The target was acyl-[acyl-carrier-protein]--UDP-N-acetylglucosamine O-acyltransferase from the FCB group, possibly a single domain of it.

Target sequence: MPVLVDSHALVSPKAALADGVQVGALAVIEDDVTIGEGTRIGAHAIVHNGSRIGRDCKIDSYAAIGGAPQDLKYAGEPTTLTIGDRVVVREFVTLNRGTTATGKTTIGNDCLFMAYSHVAHDCTVGSNAILANCCALGGHVHLGDWVILGGLTPVHQFCHVGEHAMIGGGFRVVKDVPPYILAGSDPLIFERLNVIGLRRRGFSDKSIEVLEKTYRLIYRSSLNVSQAVARVKEEVELTPEVQKVLSFIAGSTRGIISGYAHH

Starting minibinder: MDEIEEALAESADSLLAALFKSDLSMDEAFELSTAAVNLIFLLSAIDAGDNEKAKKYLEKLGDQVSDNNPDFREVYEEAKKYVESR

Predicted complex (target, then binder):
Amino acid sequence: MPVLVDSHALVSPKAALADGVQVGALAVIEDDVTIGEGTRIGAHAIVHNGSRIGRDCKIDSYAAIGGAPQDLKYAGEPTTLTIGDRVVVREFVTLNRGTTATGKTTIGNDCLFMAYSHVAHDCTVGSNAILANCCALGGHVHLGDWVILGGLTPVHQFCHVGEHAMIGGGFRVVKDVPPYILAGSDPLIFERLNVIGLRRRGFSDKSIEVLEKTYRLIYRSSLNVSQAVARVKEEVELTPEVQKVLSFIAGSTRGIISGYAHH
Amino acid sequence: MDEIEEALAESADSLLAALFKSDLSMDEAFELSTAAVNLIFLLSAIDAGDNEKAKKYLEKLGDQVSDNNPDFREVYEEAKKYVESR
Repeated sequence: MPVLVDSHALVSPKAALADGVQVGALAVIEDDVTIGEGTRIGAHAIVHNGSRIGRDCKIDSYAAIGGAPQDLKYAGEPTTLTIGDRVVVREFVTLNRGTTATGKTTIGNDCLFMAYSHVAHDCTVGSNAILANCCALGGHVHLGDWVILGGLTPVHQFCHVGEHAMIGGGFRVVKDVPPYILAGSDPLIFERLNVIGLRRRGFSDKSIEVLEKTYRLIYRSSLNVSQAVARVKEEVELTPEVQKVLSFIAGSTRGIISGYAHH
Repeated sequence: MDEIEEALAESADSLLAALFKSDLSMDEAFELSTAAVNLIFLLSAIDAGDNEKAKKYLEKLGDQVSDNNPDFREVYEEAKKYVESR
């Protein structure tokens, strides 16, 4: 399959474009870029140096891929942005490359970035993530696999959002969001386990039941987080999913979001 | 799983899958994503027996019914019946 470049595109001859790549009118592709098979670059998109884009992606018009970090310490270092396969990037999305802190920004497979979203430097976004319109990730944010951010969701730098978490639209994330949960309200709180999402993704009834017990101890008891974690280790079957919850909490430096006060 | 609850969950999946289509306008995509998120929060509240939250998210879904998502009215009406039958 040939590479198809519009006669009005500005594509560096140093860029590595695989078979089947298509580049729209007035798009700009810089020198130090690789683009995987079948990926389509929309009109007026720009792909900056350091960008590594996988197969079968769709980069819509006016997206800015691999732009320089908005970090005052960044001085032009040759860092990267890595994007996996089958990623959809809508209009006016900005995905920045990393700083020397990590060297890169990374995005997994099968993600969707809706219009006007922003991924700052040194973020890690897993696979199957959806960022709705106008979501903005601060630097060094970590989103696990299957995370869904509702529209207009700002995520403060260094926050971690665990796999399969879903955040309702318009709510700021300023603390870590554990995996498998629904979070909403302002300030952001734990609402409940993401049971519907988990069932639709094939988690067993047993796994869901054990996760329910885990989060009841963490968020619906009179225990503080440390006491709740100890109680989970004593009382709850330590399935792989529960172990991920415990590891997430143990690794949290910003602390986890609050829960409801129900007893 | 209740037959109606499963149908609504399939609707939420379909809304999320539709977001990957390149022919959606920005307004359509925003409304569909908002509807999908609110529907998932609604179904989770129903599953938990949380009537207060279920009514809250049902109201949010009702606010999403518009000319931009005409197929969504049927989903909303089905969800409304389900909540009211509880």

All structures were modelled, and the effects on binding were predicted from those models rather than measured.

The first design carried L43M/K53R. Binder Leu43, in helix 2, rested on target Ile196, and Lys53, in helix 3, formed a salt bridge with target Glu191. The design came out behind its parent, the starting sequence, in the prediction. Both replacements kept their partners, so the contacts did not explain the setback.

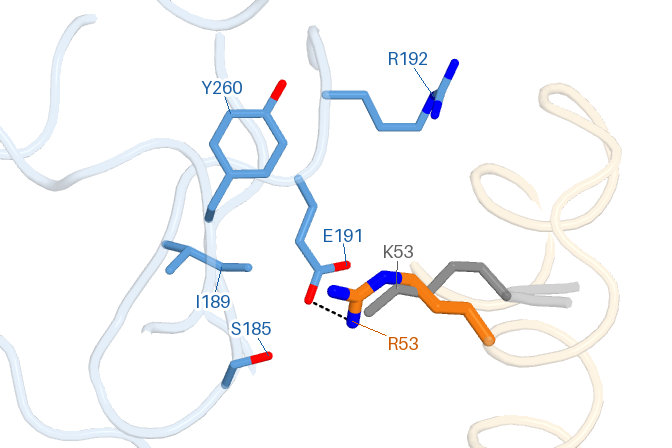
K53R near target Glu191 and Arg192, with the old side chain gray, the new one orange and target residues blue. Each close-up shows one of several predicted models, with close polar atoms joined by dashes; the description keeps to bonds found in a majority of the models.

I40M changed a helix 2 residue that lay against target Met166. This mutation was expected to help, and the design became the parent. Met40 touched both Met166 and Ile196 of the target, probably because its longer, unbranched chain could span the two hydrophobic residues. Binder Ala9 and Ala48 also gained contacts with target Arg200 and Arg192, respectively.

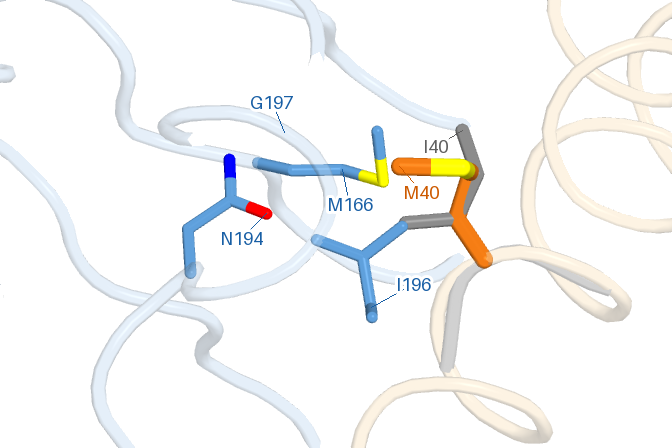
I40M with target Met166, Asn194 and Ile196.

E6N/L19M altered helix 1, where Glu6 formed a salt bridge with target Arg200 and Leu19 sat on target Leu112 and Met114. The prediction placed it far behind the parent. Asn6 made no lasting contact, and Met19 exchanged target Leu112 for Ile130. Either the lost charge pair or the shifted packing could have been responsible.

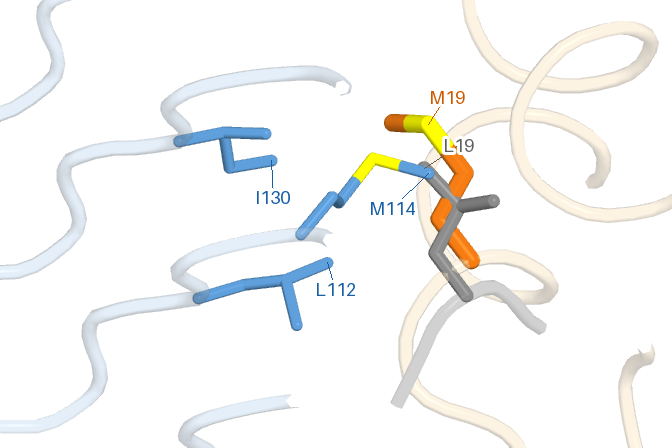
L19M with target Leu112, Met114 and Ile130.

E6K changed only the binder glutamate that paired with target Arg200. It was expected to hurt. Lys6 merely grazed the arginine, consistent with an attraction being replaced by two like charges.

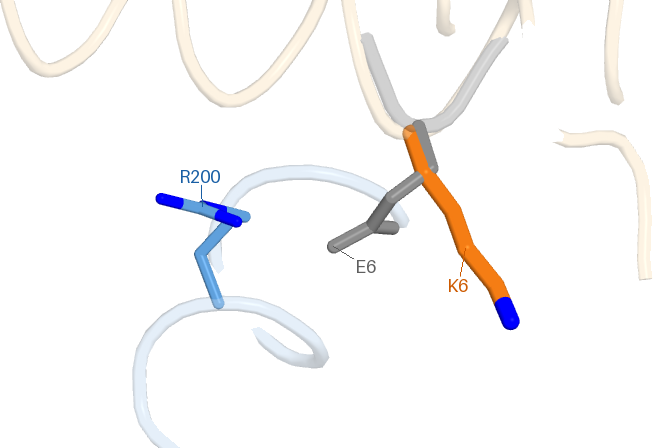
E6K beside target Arg200.

S44W replaced a helix 2 serine lying against target Arg192. The design came out far behind in the prediction. Trp44 kept that contact and reached target Leu182, but binder Phe41 lost its contact with target Glu191. The large ring may have crowded Phe41, which also used Leu182.

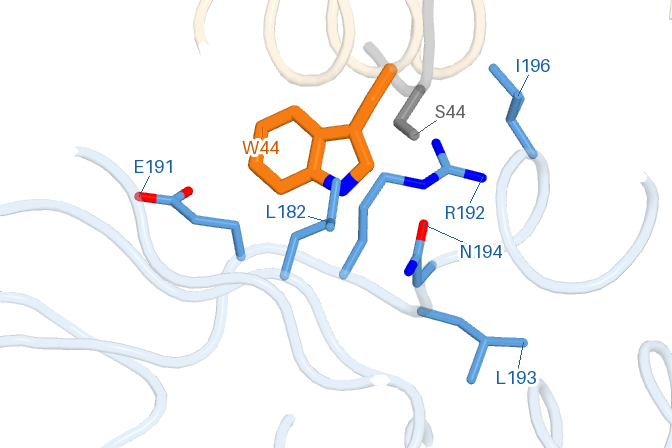
S44W among target Leu182, Glu191 and Arg192.

In E6P/D47Q, the original Glu6 paired with target Arg200, while Asp47, in helix 2, touched target Ile196 and paired with Arg199. Together the mutations were expected to hurt greatly. Both salt bridges disappeared, and Gln47 only brushed the target, although binder Leu16 settled onto target Ile148. Lost charge pairing was a likely cause, and proline may also have disturbed helix 1.

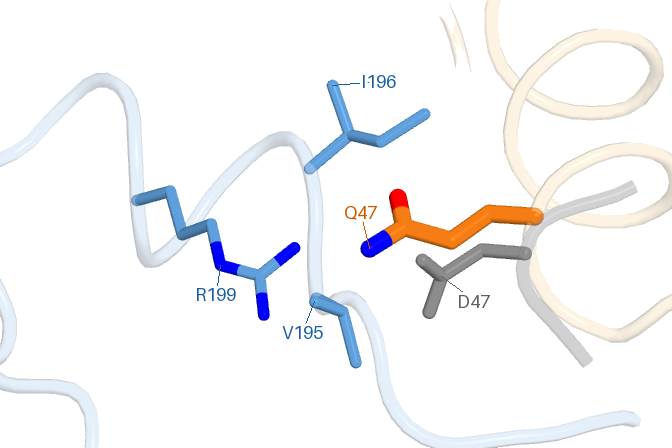
D47Q near target Val195, Ile196 and Arg199.

S22W/L24M changed the loop between helices 1 and 2, where Ser22 touched target Lys58 and the Leu24 backbone hydrogen-bonded to target Arg90. This design fell behind the parent in the prediction. Trp22 added target Arg40 to its contacts and Met24 kept the hydrogen bond, leaving no evident explanation.

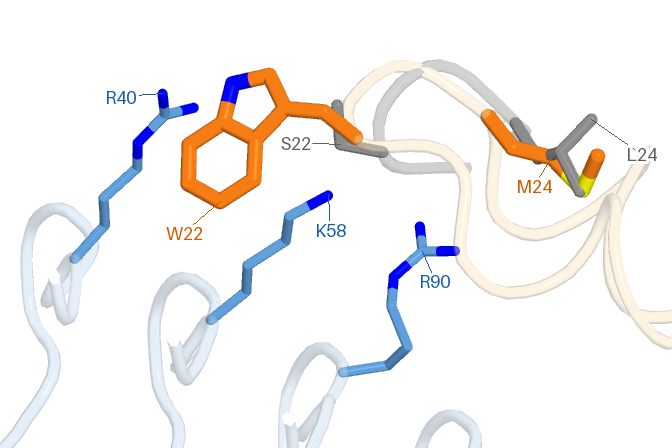
S22W/L24M with target Arg40, Lys58 and Arg90.

V37W replaced a helix 2 valine in light contact with target Ile148, Gly150 and Met166 through Gly168. It was expected to hurt substantially. Trp37 made broad contact there and hydrogen-bonded to the backbone of target Ile167, while binder Glu10 and Ser22 gained polar contacts. However, binder Phe41 again lost target Glu191, suggesting that the added bulk shifted how helix 2 sat.

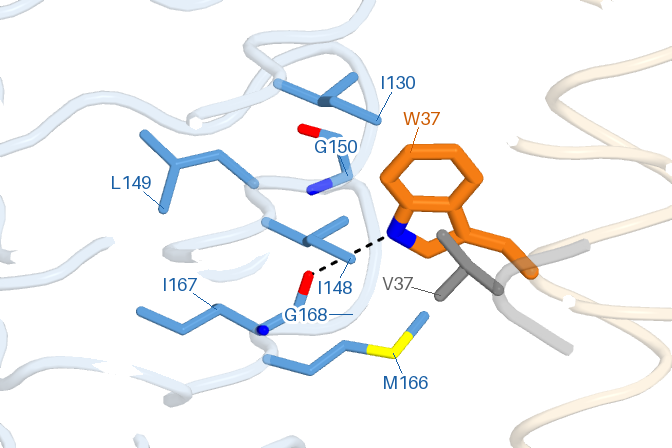
V37W among target Ile148, Gly150, Met166, Ile167 and Gly168.

L19E changed the helix 1 leucine resting on target Leu112 and Met114. In the prediction it came out far behind. Glu19 touched the same residues, so the penalty probably arose from drawing a charged group out of water onto a hydrophobic surface.

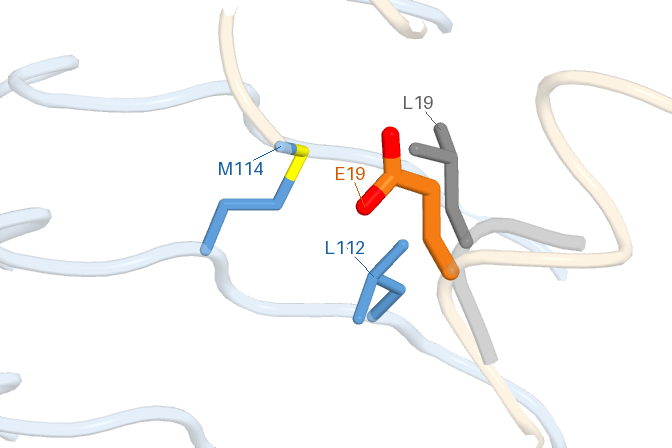
L19E with target Leu112 and Met114.

E5D/L43N altered residues in helices 1 and 2 that each skimmed target Ile196 in the parent. The pair was expected to hurt considerably. Asp5 had no stable contact, Asn43 lay against Ile196, and binder Val37 gained firmer contact with target Met166. A polar amide may have suited the isoleucine poorly, but its effect could not be separated from that of shortening Glu5.

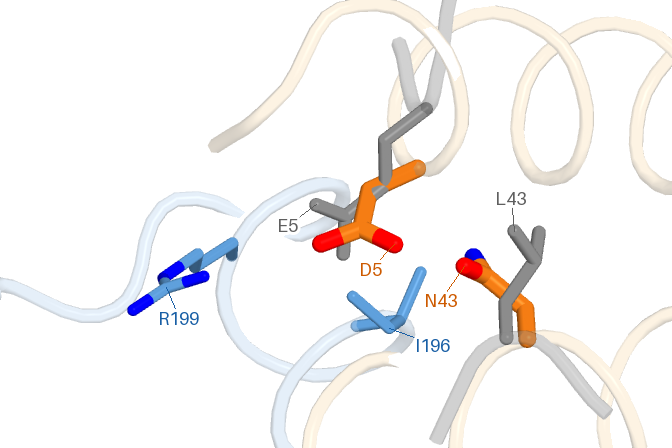
E5D/L43N near target Ile196 and Arg199.

L16S replaced a helix 1 leucine that only lightly touched target Ile130 and Ile148. The design landed far behind in the prediction. Ser16 had no consistent partner, suggesting that even loose hydrophobic cover mattered here, or that leucine supported the binder's own fold.

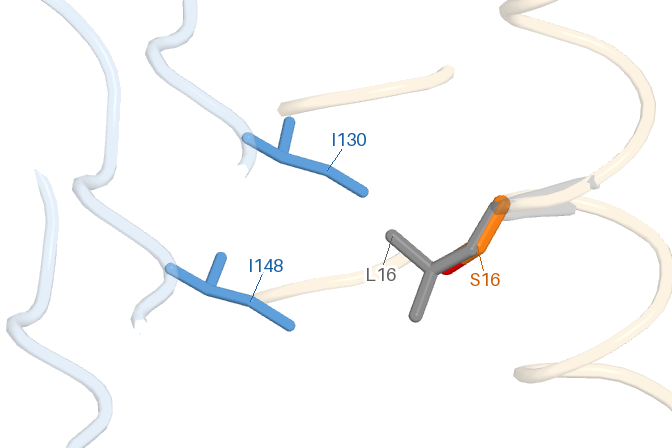
L16S with target Ile130 and Ile148.

L19W/S25Y changed Leu19, which lay on target Leu112 and Met114, and loop residue Ser25, which grazed target Arg90. The combination was expected to hurt severely. The binder could not be placed reliably on the target, so no new contacts could be assigned. Tryptophan may have been too large for position 19, though neither mutation was tested alone.

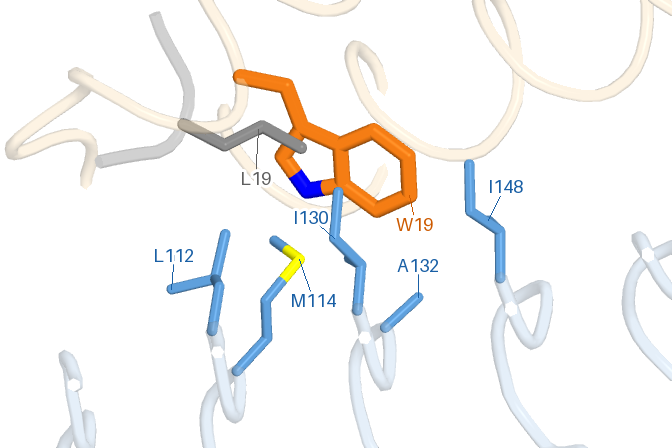
L19W near target Leu112, Met114 and Ile130.

D13N/A29K changed Asp13, a helix 1 salt-bridge partner of target Arg200, and Ala29, in helix 2, which brushed target Arg90, Met114 and Asn133. It came out far behind in the prediction, and its modelled binding position was uncertain. Neutralizing the aspartate and placing a lysine near Arg90 were both plausible causes.

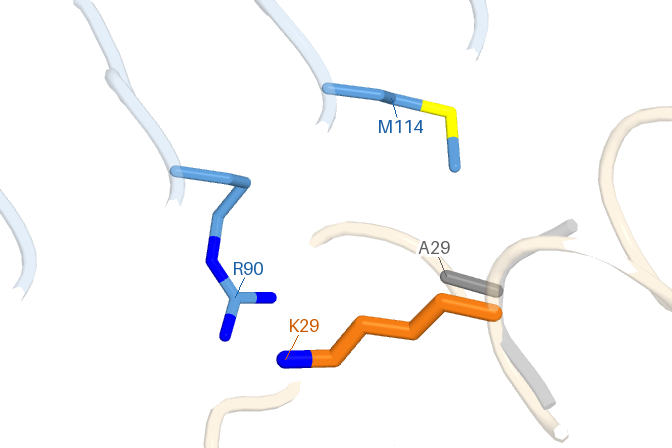
A29K beside target Arg90 and Met114.

L16F/M26I changed Leu16, with its slight contacts to target Ile130 and Ile148, and Met26, in helix 2, which rested on target Ala115. The design came out ahead in the prediction and became the parent. Phe16 packed against target Ile148 and Met166, while Ile26 kept Ala115 and added target Glu91 and Tyr116. Both appeared to fill the interface better, and neither could be credited alone.

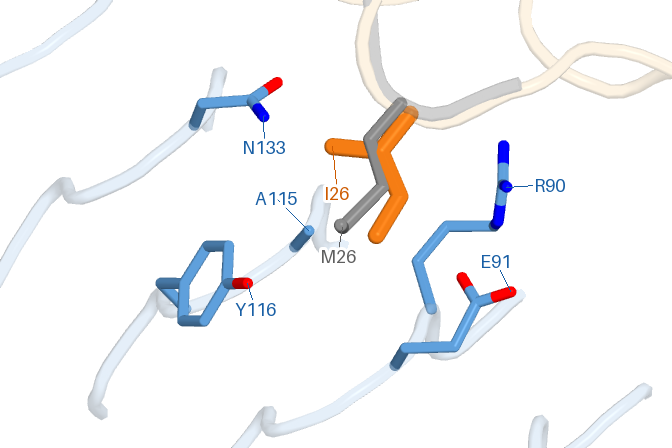
M26I with target Glu91, Ala115 and Tyr116.

E10D/Y57W altered Glu10, in helix 1, which grazed target Arg200, and Tyr57, in helix 3, which hydrogen-bonded to target Glu191. The prediction put it about level with the parent, which was retained. Asp10 formed a salt bridge with Arg200 and binder Asp47 gained contact with target Ile196, but Trp57 and binder Phe41 lost their hold on Glu191. Gains and losses may have cancelled.

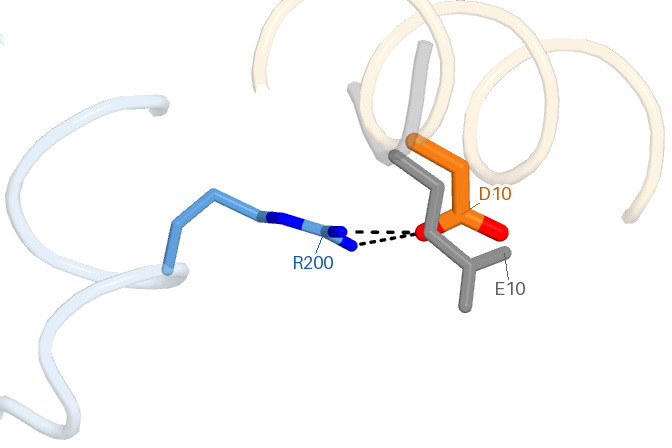
E10D beside target Arg200.

A9E/I26V changed Ala9, in helix 1 against target Arg200, and Ile26, which touched target Glu91, Ala115 and Tyr116. These mutations were expected to hurt. Glu9 gained a salt bridge with Arg200 and contact with target Ile196, whereas Val26 kept only Ala115. Reduced packing at position 26 may have outweighed the new charge pair, although the two were not separated.

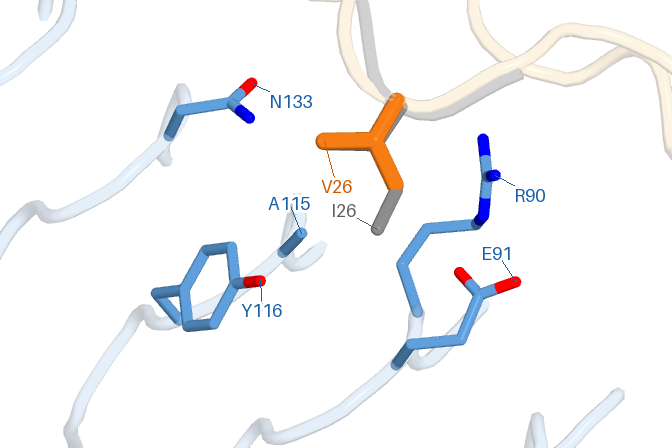
I26V with target Glu91, Ala115 and Tyr116.

The best design overall carried L16F/M26I/I40M. It came out ahead of the starting minibinder in the prediction, and its interface was modelled with confidence.

Final sequence: MDEIEEALAESADSLFAALFKSDLSIDEAFELSTAAVNLMFLLSAIDAGDNEKAKKYLEKLGDQVSDNNPDFREVYEEAKKYVESR

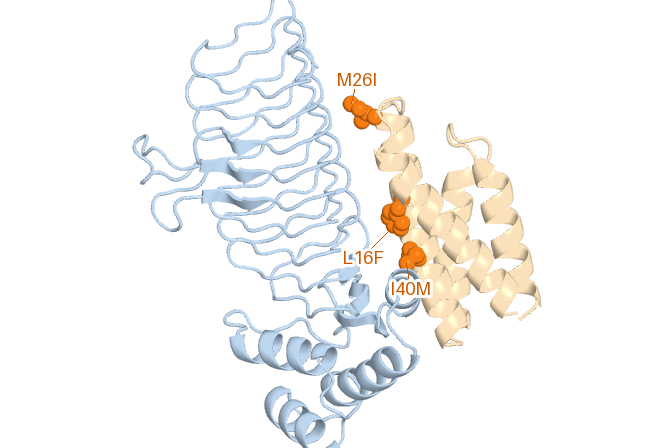
The final complex, with the target pale blue, the binder pale orange and the side chains changed by L16F/M26I/I40M as orange spheres.

The predictions favored hydrophobic side chains of fitting size along binder helices 1 and 2. Phe16 covered target Ile148 and Met166, Leu19 and Phe20 lay around target Leu112, Ile26 met target Ala115 and Tyr116, and Met40 spanned target Met166 and Ile196. Binder Phe41, never mutated, made broad contact around target Met166 and Leu182, while Leu43 rested on target Ile196.

Around this core, the favored design matched the target's charges. Binder Glu5 and Asp47 paired with target Arg199, Asp13 with target Arg200, and Asp50 with target Arg192, while binder Lys53 and Tyr57 engaged target Glu191. The predictions argued against lysine at binder position 6, serine at 16, a negative charge at 19, and tryptophan at 37 or 44, where additional contacts accompanied much poorer predicted binding.